Our target is a nuclear transport factor 2 family protein.

Here is its sequence: MSDKDEISKVIQTYIDGMNFSSAEKTKEAFHPNASVVGYLHGDFLEMTLADFSGFVLSQQPSPHESSNDVTYEVIDIAIEGQTAHVKVKDVYLGITFIDTLSLIKVNDQWKIYNKLFHVQEK

And here is the antibody Fv we started from: VH: QVQLVQSGAEVKKPGASVKVSCKASGYYAKLSTIHWVRQAPGQGLEWMGYINLFTDRTKYNEKFRGKATMTSDTSASTAYMELSSLRSDDTAVYYCARDKYSGTFLAYWGQGTTVTVSS VL: DIVMTQSPSTLSASVGDRVTITCKASQDISNKLAWYQQKPGKAPKLLISDATSLESGVPSRFSGSGSGTEFTLTISSLQPDDFATYFCQQEEGLIMTFGQGTKLEIK

A model of the two together, with the target as the first chain:
Amino acid sequence: MSDKDEISKVIQTYIDGMNFSSAEKTKEAFHPNASVVGYLHGDFLEMTLADFSGFVLSQQPSPHESSNDVTYEVIDIAIEGQTAHVKVKDVYLGITFIDTLSLIKVNDQWKIYNKLFHVQEK
Amino acid sequence: QVQLVQSGAEVKKPGASVKVSCKASGYYAKLSTIHWVRQAPGQGLEWMGYINLFTDRTKYNEKFRGKATMTSDTSASTAYMELSSLRSDDTAVYYCARDKYSGTFLAYWGQGTTVTVSS
Amino acid sequence: DIVMTQSPSTLSASVGDRVTITCKASQDISNKLAWYQQKPGKAPKLLISDATSLESGVPSRFSGSGSGTEFTLTISSLQPDDFATYFCQQEEGLIMTFGQGTKLEIK
């Protein structure tokens, strides 16, 4: 399986974490020391993986259960050796996010190491 | 530093309403789920429901549906609970509480708001 | 609805005693149980999460055990500060149920 195929599966797992409000899937997609950083409604947020996975879990019922599935589009992907970036546009909780994801291959597994997000205005 | 600060004690007559506030502070306050817990005099703890400050989604314990209305002001990181058509058995301490994002534990509690309903 | 039943309702003990409080769930709740301590006029304080995990700053004389439907809070050597009411609480999808409480009184 190519690195691109593996990274695409990691992105799908990231999206599934949000769609099903699964802390387990979120922790599967991210490196344990990952960070999630951005501005939300004017406030600077700097979340650990524990913070982000807890936030995802707290969204009950899940987007899937609420018939409001998370949608996404990969805008850009580039791979350099054991590193990669992916730009993803996703709609989660009625908000359009533009995610800049940095990925690293560790122990033969791709993981998201950093998520920089921007809230796209309508 | 996570803190929950509630509005002050209220004395009300039967049939009135009351609105209790809970201001959340700390990193991530605007993302938190705020739970409301009731404790009648000499009684145990009773979960009333939650509101998520980020999405405004609510869940009510069925016992309190129609009695309690939970709202929020996300920009102020504040949850509100309004109790309507007050009766003497609504006399209690009302707590707000917040988890650590794990969704399992109420790690942070407000100081409580005493609501007394007397004729 | 899940029902949480604590026993005993009241427990009298002396400083230095080992005490055990039990919480039973009406159905399997895995390890999704917490223990709280509450003193008169104060908000509850979280002691134990996920049945066994001691919260930061809680004395090591407190411990939790159990899974599924039966859970225990143990205080290995009772101190004066431990006389309080104790509650168990389960959580499922952010929906919460408290036990009725156990009042721990000085003998």

Every structure and binding effect that follows was predicted by computer, not measured in a laboratory.

## Step 1: H:Y101N

Let's begin with H:Y101N, where H: marks the binder's heavy chain and L: will mark its light chain, each numbered sequentially. H:Tyr101, in CDR-H3, rested against Asp51 and Gly54 on a target helix. After the replacement, the binder was predicted to hold on to the target about as tightly as the running best, which was simply our starting design.

The asparagine only grazed the target's Ala50, Asp51, Gly54 and Phe55. Losing the ring cost so little that it was probably contributing little here. The running best stayed as it was.

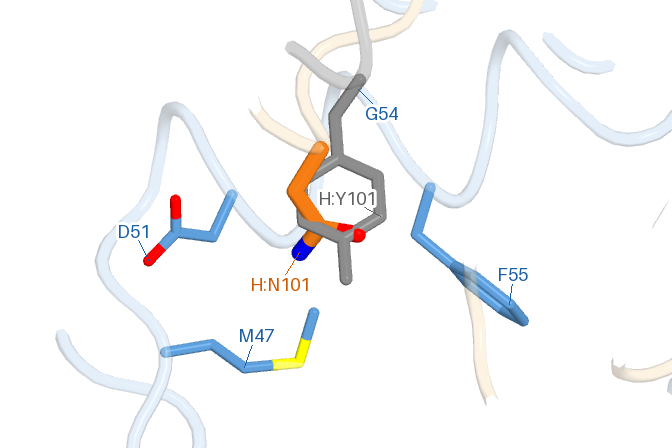
H:Y101N, with the old side chain in gray, the new one in orange, and the target's Met47, Asp51, Gly54 and Phe55 in blue. Throughout, dashed lines are the polar contacts of just the one model drawn; the description keeps to bonds found in a majority of the models.

## Step 2: H:L31F and H:F54E

Next, H:L31F and H:F54E came together. H:Leu31, in CDR-H1, lay against the target's Leu45, Met47 and Phe55, while H:Phe54, in CDR-H2, sat among the target's Leu40, Phe55, Leu93 and Ile95. The pair rendered the modelled binder less potent at binding the target and was dropped.

Neither new side chain could be placed reliably. A charged glutamate would seem a poor partner for such a greasy patch, and phenylalanine may have crowded position 31, but we can't divide the blame.

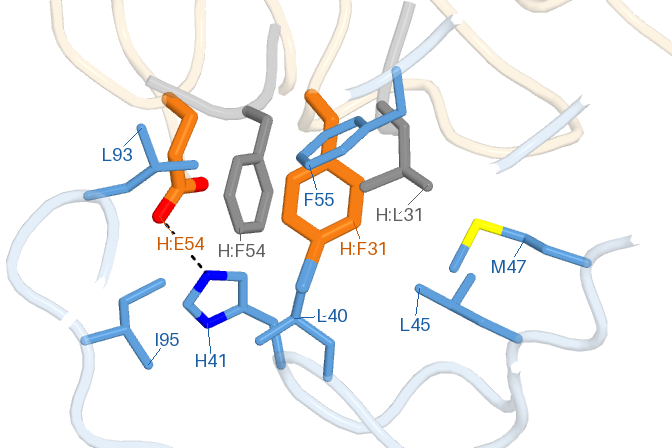
H:L31F and H:F54E beside the target's Leu40, His41, Leu45, Met47, Phe55, Leu93 and Ile95.

## Step 3: H:Y50S

H:Y50S replaced a CDR-H2 tyrosine that made a hydrogen bond to the backbone of the target's Gln60. Following this replacement, the complex was computed to be less stable, so H:Tyr50 stayed.

The variant's pose was uncertain, which leaves us with chemistry. Serine also has a hydroxyl, but on a much shorter side chain, and it probably couldn't span the same gap.

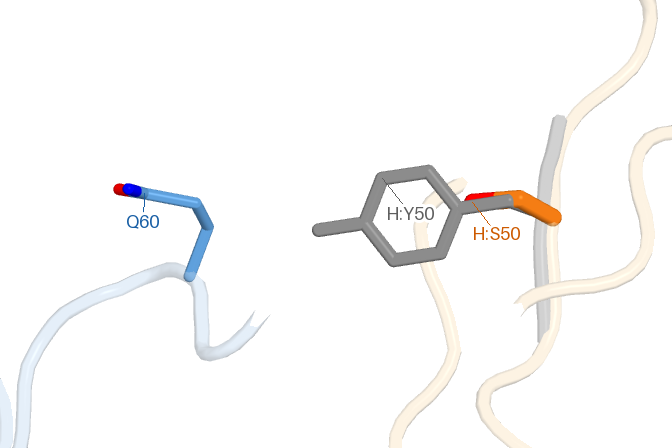
H:Y50S laid onto the earlier design's pose, with the target's Gln60.

## Step 4: L:G93K

Now over to the light chain, where L:G93K replaced a CDR-L3 glycine that just brushed the target's Gln60. The L:G93K form of the binder was predicted to grip the target far more tightly, and it became the running best.

L:Lys93 lay along the target's Gln60 and formed a salt bridge with its Glu65, on a helix. Think of lysine as a hydrocarbon arm with a positive charge at the tip. Both parts likely helped, the arm by packing and the tip by reaching the acid.

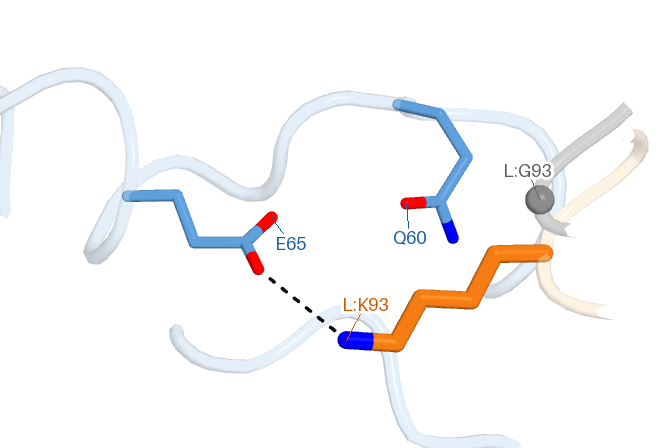
L:G93K with the target's Gln60 and Glu65.

## Step 5: L:S53T

With that lysine carried forward, L:S53T changed a CDR-L2 serine that had no lasting contact with the target. If tested, the prediction said, it should come out level with the running best.

The threonine didn't engage the target either, which probably explains why its extra methyl group mattered so little. Elsewhere, H:Tyr101 lost a contact it had in the running best, with the target's Met47, at no evident cost. The serine stayed.

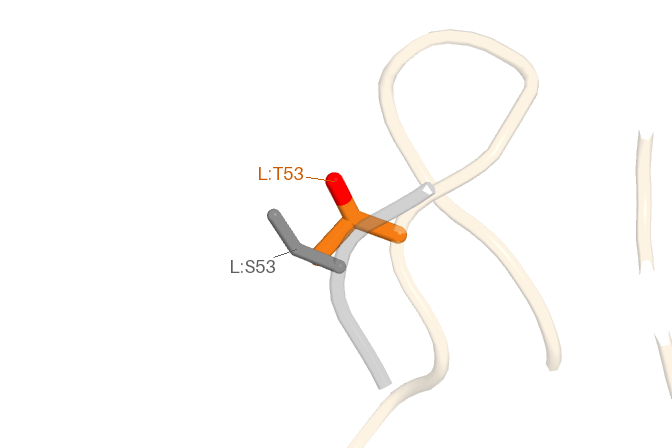
L:S53T, with no target residue near enough to draw.

## Step 6: H:L31S

H:L31S replaced the leucine that, in the running best, touched the target's Leu45 and Phe55. After this replacement, the binder was expected to hold on to the target far more loosely, and the leucine was retained.

There was no dependable pose to inspect, but this time position 31 had changed alone. A small polar serine presumably couldn't cover the hydrophobic surface that leucine had spanned between a target strand and helix.

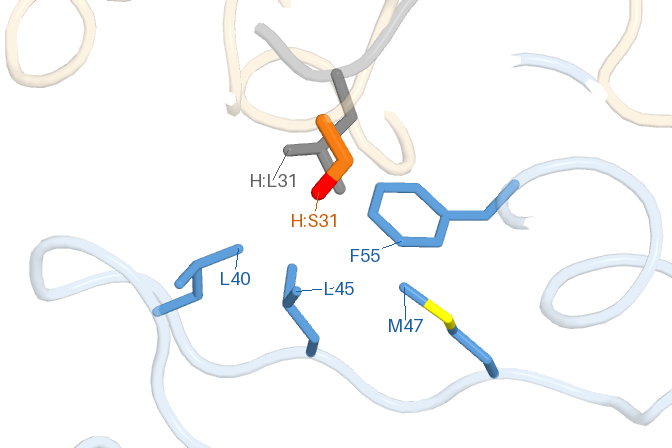
H:L31S next to the target's Leu40, Leu45, Met47 and Phe55.

## Step 7: H:L31W and H:Y101M

Then came H:L31W with H:Y101M. The leucine still touched the target's Leu45 and Phe55, and the tyrosine its Met47 and Asp51. By the calculation, these replacements rendered the binder less potent at binding the target, and neither was kept.

H:Trp31 spread across the target's Leu40, His41, Asp43, Leu45 and Phe55, while H:Met101 met its Asp51 and Phe55. Notice that touching more residues didn't make a better design. Both aromatics tried at position 31 may have been too bulky, although each came with a second replacement that could have been responsible.

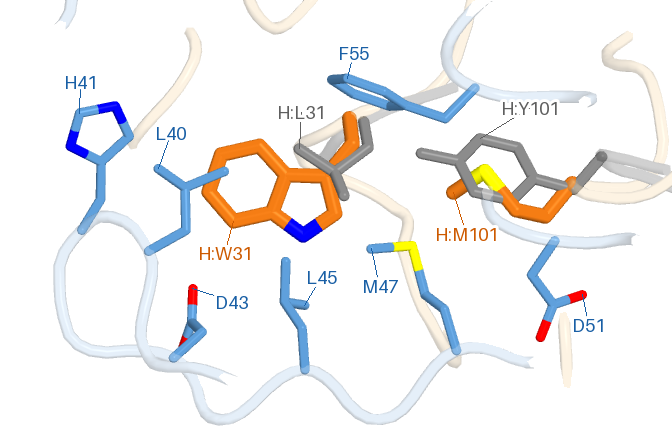
H:L31W and H:Y101M with the target's Leu40, His41, Asp43, Leu45, Met47, Asp51 and Phe55.

## Step 8: H:S102E

H:S102E changed a CDR-H3 serine that skimmed the target's Ala50 and Gly54. Following the replacement, the modelled complex was about equally stable, and the running best was unchanged.

The glutamate settled against the target's Ala50, while H:Tyr101 slipped off the target's Met47. The new charge formed no salt bridge, so this probably amounted to trading one minor contact for another.

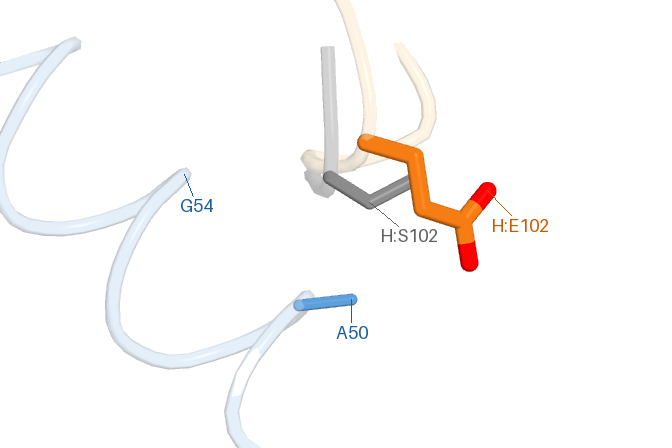
H:S102E beside the target's Ala50 and Gly54.

## Step 9: H:N52L

Back in CDR-H2, H:N52L replaced an asparagine in light contact with the target's Ser58 and Gln59. This form of the binder was computed to grip the target less tightly and was set aside.

The leucine pressed against the target's Gln59. Over in CDR-H1, H:Tyr27 gave up its packing against the target's Asp51 and gained a hydrogen bond to the backbone of its Glu46. One plausible reading is that the polar surroundings of position 52 suited an amide better than a hydrocarbon.

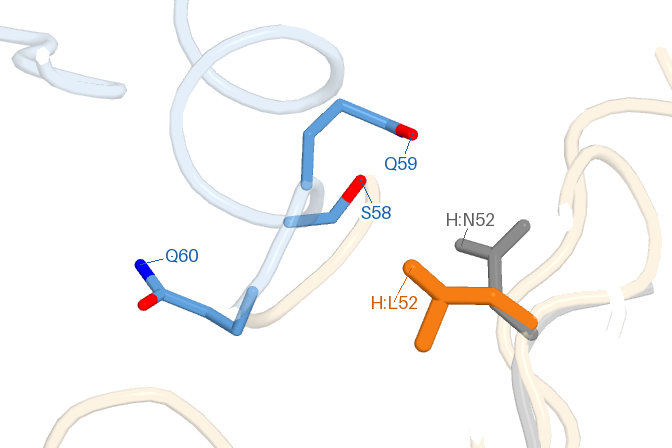
H:N52L with the target's Ser58, Gln59 and Gln60.

## Step 10: L:K93S

L:K93S replaced the lysine that lay along the target's Gln60 and paired with its Glu65. Put to the test, this variant would be expected to finish far behind the running best, so the lysine stayed.

No trustworthy pose emerged, but serine has neither the length nor the charge for that salt bridge. With glycine and serine both ranking far below lysine, reach and positive charge were the likely advantages, though these steps didn't separate the two.

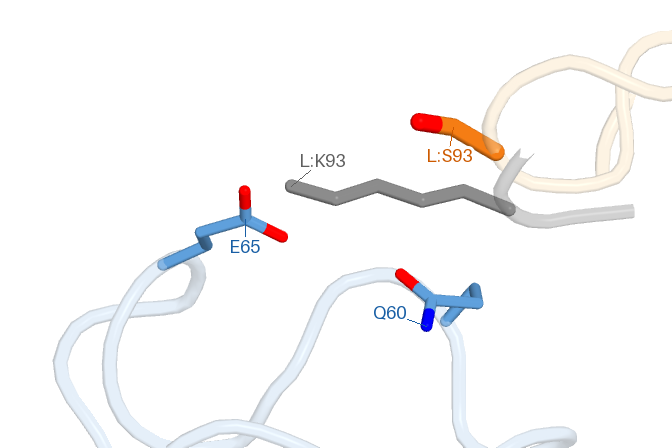
L:K93S next to the target's Gln60 and Glu65.

## Step 11: H:T33V

H:T33V swapped a hydroxyl for a methyl group on a CDR-H1 threonine that only grazed the target's Ser58. After this replacement, the binder was predicted to hold on to the target far more tightly, making it the new running best.

The valine made the same faint contact, so its own contacts don't explain the gain. However, H:Asn52 now formed a hydrogen bond to the target's Gln59. Valine may have helped indirectly, by settling the neighbouring loop into position.

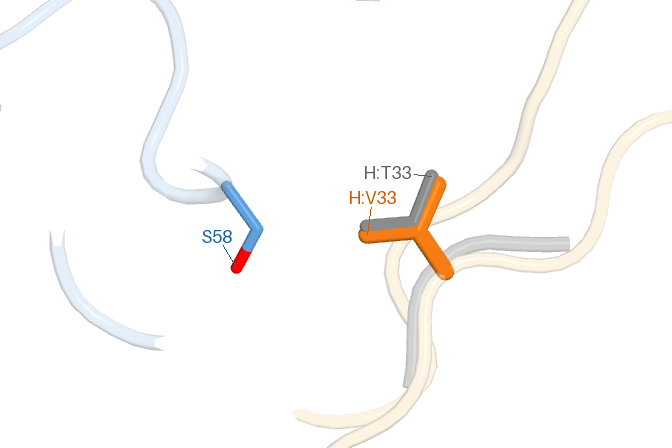
H:T33V beside the target's Ser58.

## Step 12: H:D56G

With the valine in place, H:D56G removed a CDR-H2 aspartate that made no consistent contact with the target. This rendered the modelled binder neither clearly more nor less potent at binding, and the aspartate was kept.

Glycine found no steady partner either, and H:Thr104 lost its contact with the target's Leu57. Apparently neither the acidic side chain nor that contact carried much weight.

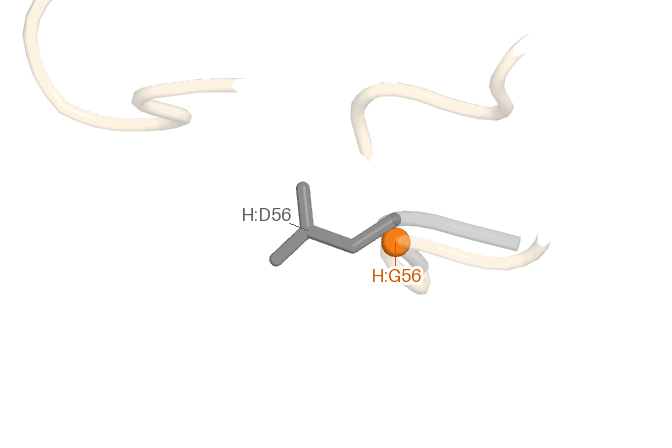
H:D56G, with no target residue close enough to be shown.

## Step 13: H:F54Y

H:F54Y added a hydroxyl to the ring nestled among the target's Leu40, Phe55, Leu93 and Ile95. Following the replacement, the complex was predicted to be less stable, so H:Phe54 remained.

Yet the tyrosine kept all those neighbours and added packing and a hydrogen bond with the target's His41, while H:Leu31 picked up the target's Leu40. The contacts alone don't account for the result. Perhaps stripping water from the hydroxyl cost more than the new bond repaid. A preference for a nonpolar side chain would also fit the glutamate in step 2.

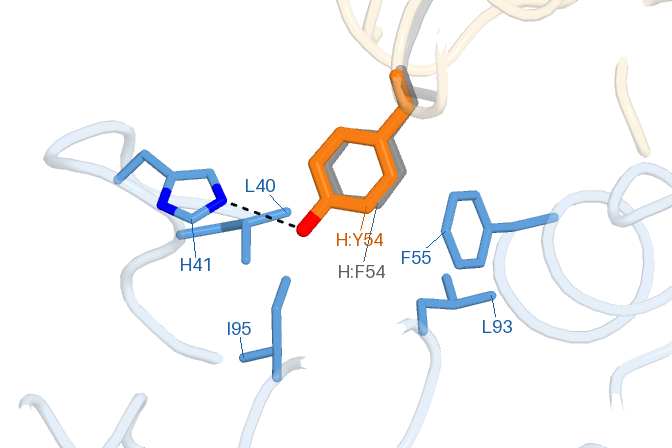
H:F54Y among the target's Leu40, His41, Phe55, Leu93 and Ile95.

## Step 14: H:Y27M and H:Y101I

H:Y27M and H:Y101I replaced two tyrosines at once. H:Tyr27 had leaned on the target's Asp51 and hydrogen-bonded to it, and H:Tyr101 had touched the target's Met47 and Asp51. This form of the binder was computed to grip the target more tightly, and both replacements entered the running best.

H:Met27 had no persistent target contact, while H:Ile101 fitted against the target's Asp51 and Phe55. H:Tyr28 gained a hydrogen bond to that same aspartate, and H:Thr104 came away from the target's Leu57. Isoleucine may have suited the helix surface better, or removing H:Tyr27 may have made room for its neighbour. Neither replacement was tried alone, so the credit goes to the pair.

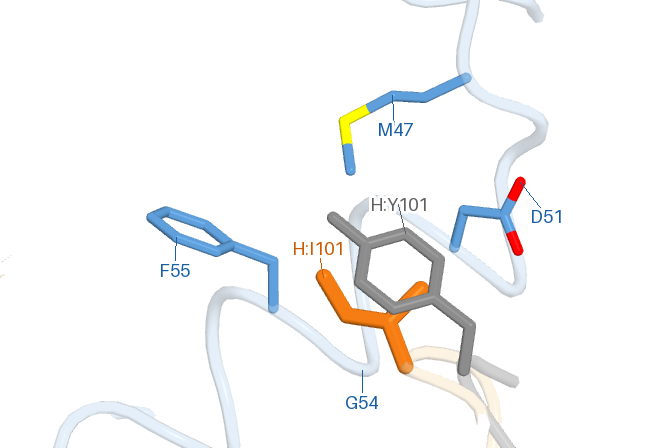
H:Y101I with the target's Met47, Asp51, Gly54 and Phe55.

## What this target wants

The best design overall carried L:G93K, H:T33V, H:Y27M and H:Y101I. Its predicted binding was far better than the start's, and its interface was modelled with confidence.

Here is its sequence: VH: QVQLVQSGAEVKKPGASVKVSCKASGMYAKLSVIHWVRQAPGQGLEWMGYINLFTDRTKYNEKFRGKATMTSDTSASTAYMELSSLRSDDTAVYYCARDKISGTFLAYWGQGTTVTVSS VL: DIVMTQSPSTLSASVGDRVTITCKASQDISNKLAWYQQKPGKAPKLLISDATSLESGVPSRFSGSGSGTEFTLTISSLQPDDFATYFCQQEEKLIMTFGQGTKLEIK

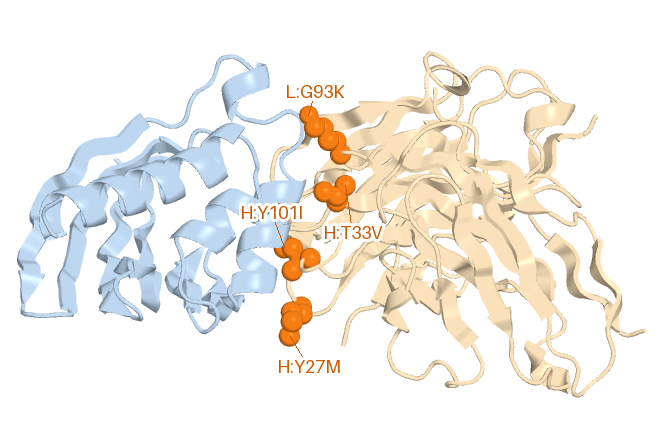
The whole final complex, with the target in pale blue, the binder in pale orange, and side chains that differ from the start as orange spheres.

So what should you take home? The predictions favored nonpolar side chains over the hydrophobic surface around the target's Phe55, with H:Leu31 facing the target's Leu45 and H:Phe54 facing its Leu40, Leu93 and Ile95. They strongly favored a long, positive side chain, L:Lys93, reaching the target's Glu65, and a small nonpolar one, H:Val33, near its Ser58. They preferred the polar H:Asn52 opposite the target's Gln59, and H:Ile101 together with H:Met27. H:Tyr50 beat serine in the starting design, although it wasn't among the final contacts.

Other residues filled out the interface but were never varied, so their importance remains open. H:Tyr28 spanned the target's Leu45, Glu46, Met47 and Asp51, H:Lys30 paired with its Asp43, H:Arg57 met its Pro61 and Ser66, and L:Leu94 covered its Ser58 and Gln60.

As for what to avoid, the predictions went against shrinking H:Leu31, H:Tyr50 or L:Lys93 to serine, putting leucine in place of H:Asn52, and adding polarity to H:Phe54, even when that bought a hydrogen bond. Less certainly, they also went against a bulky ring in place of H:Leu31.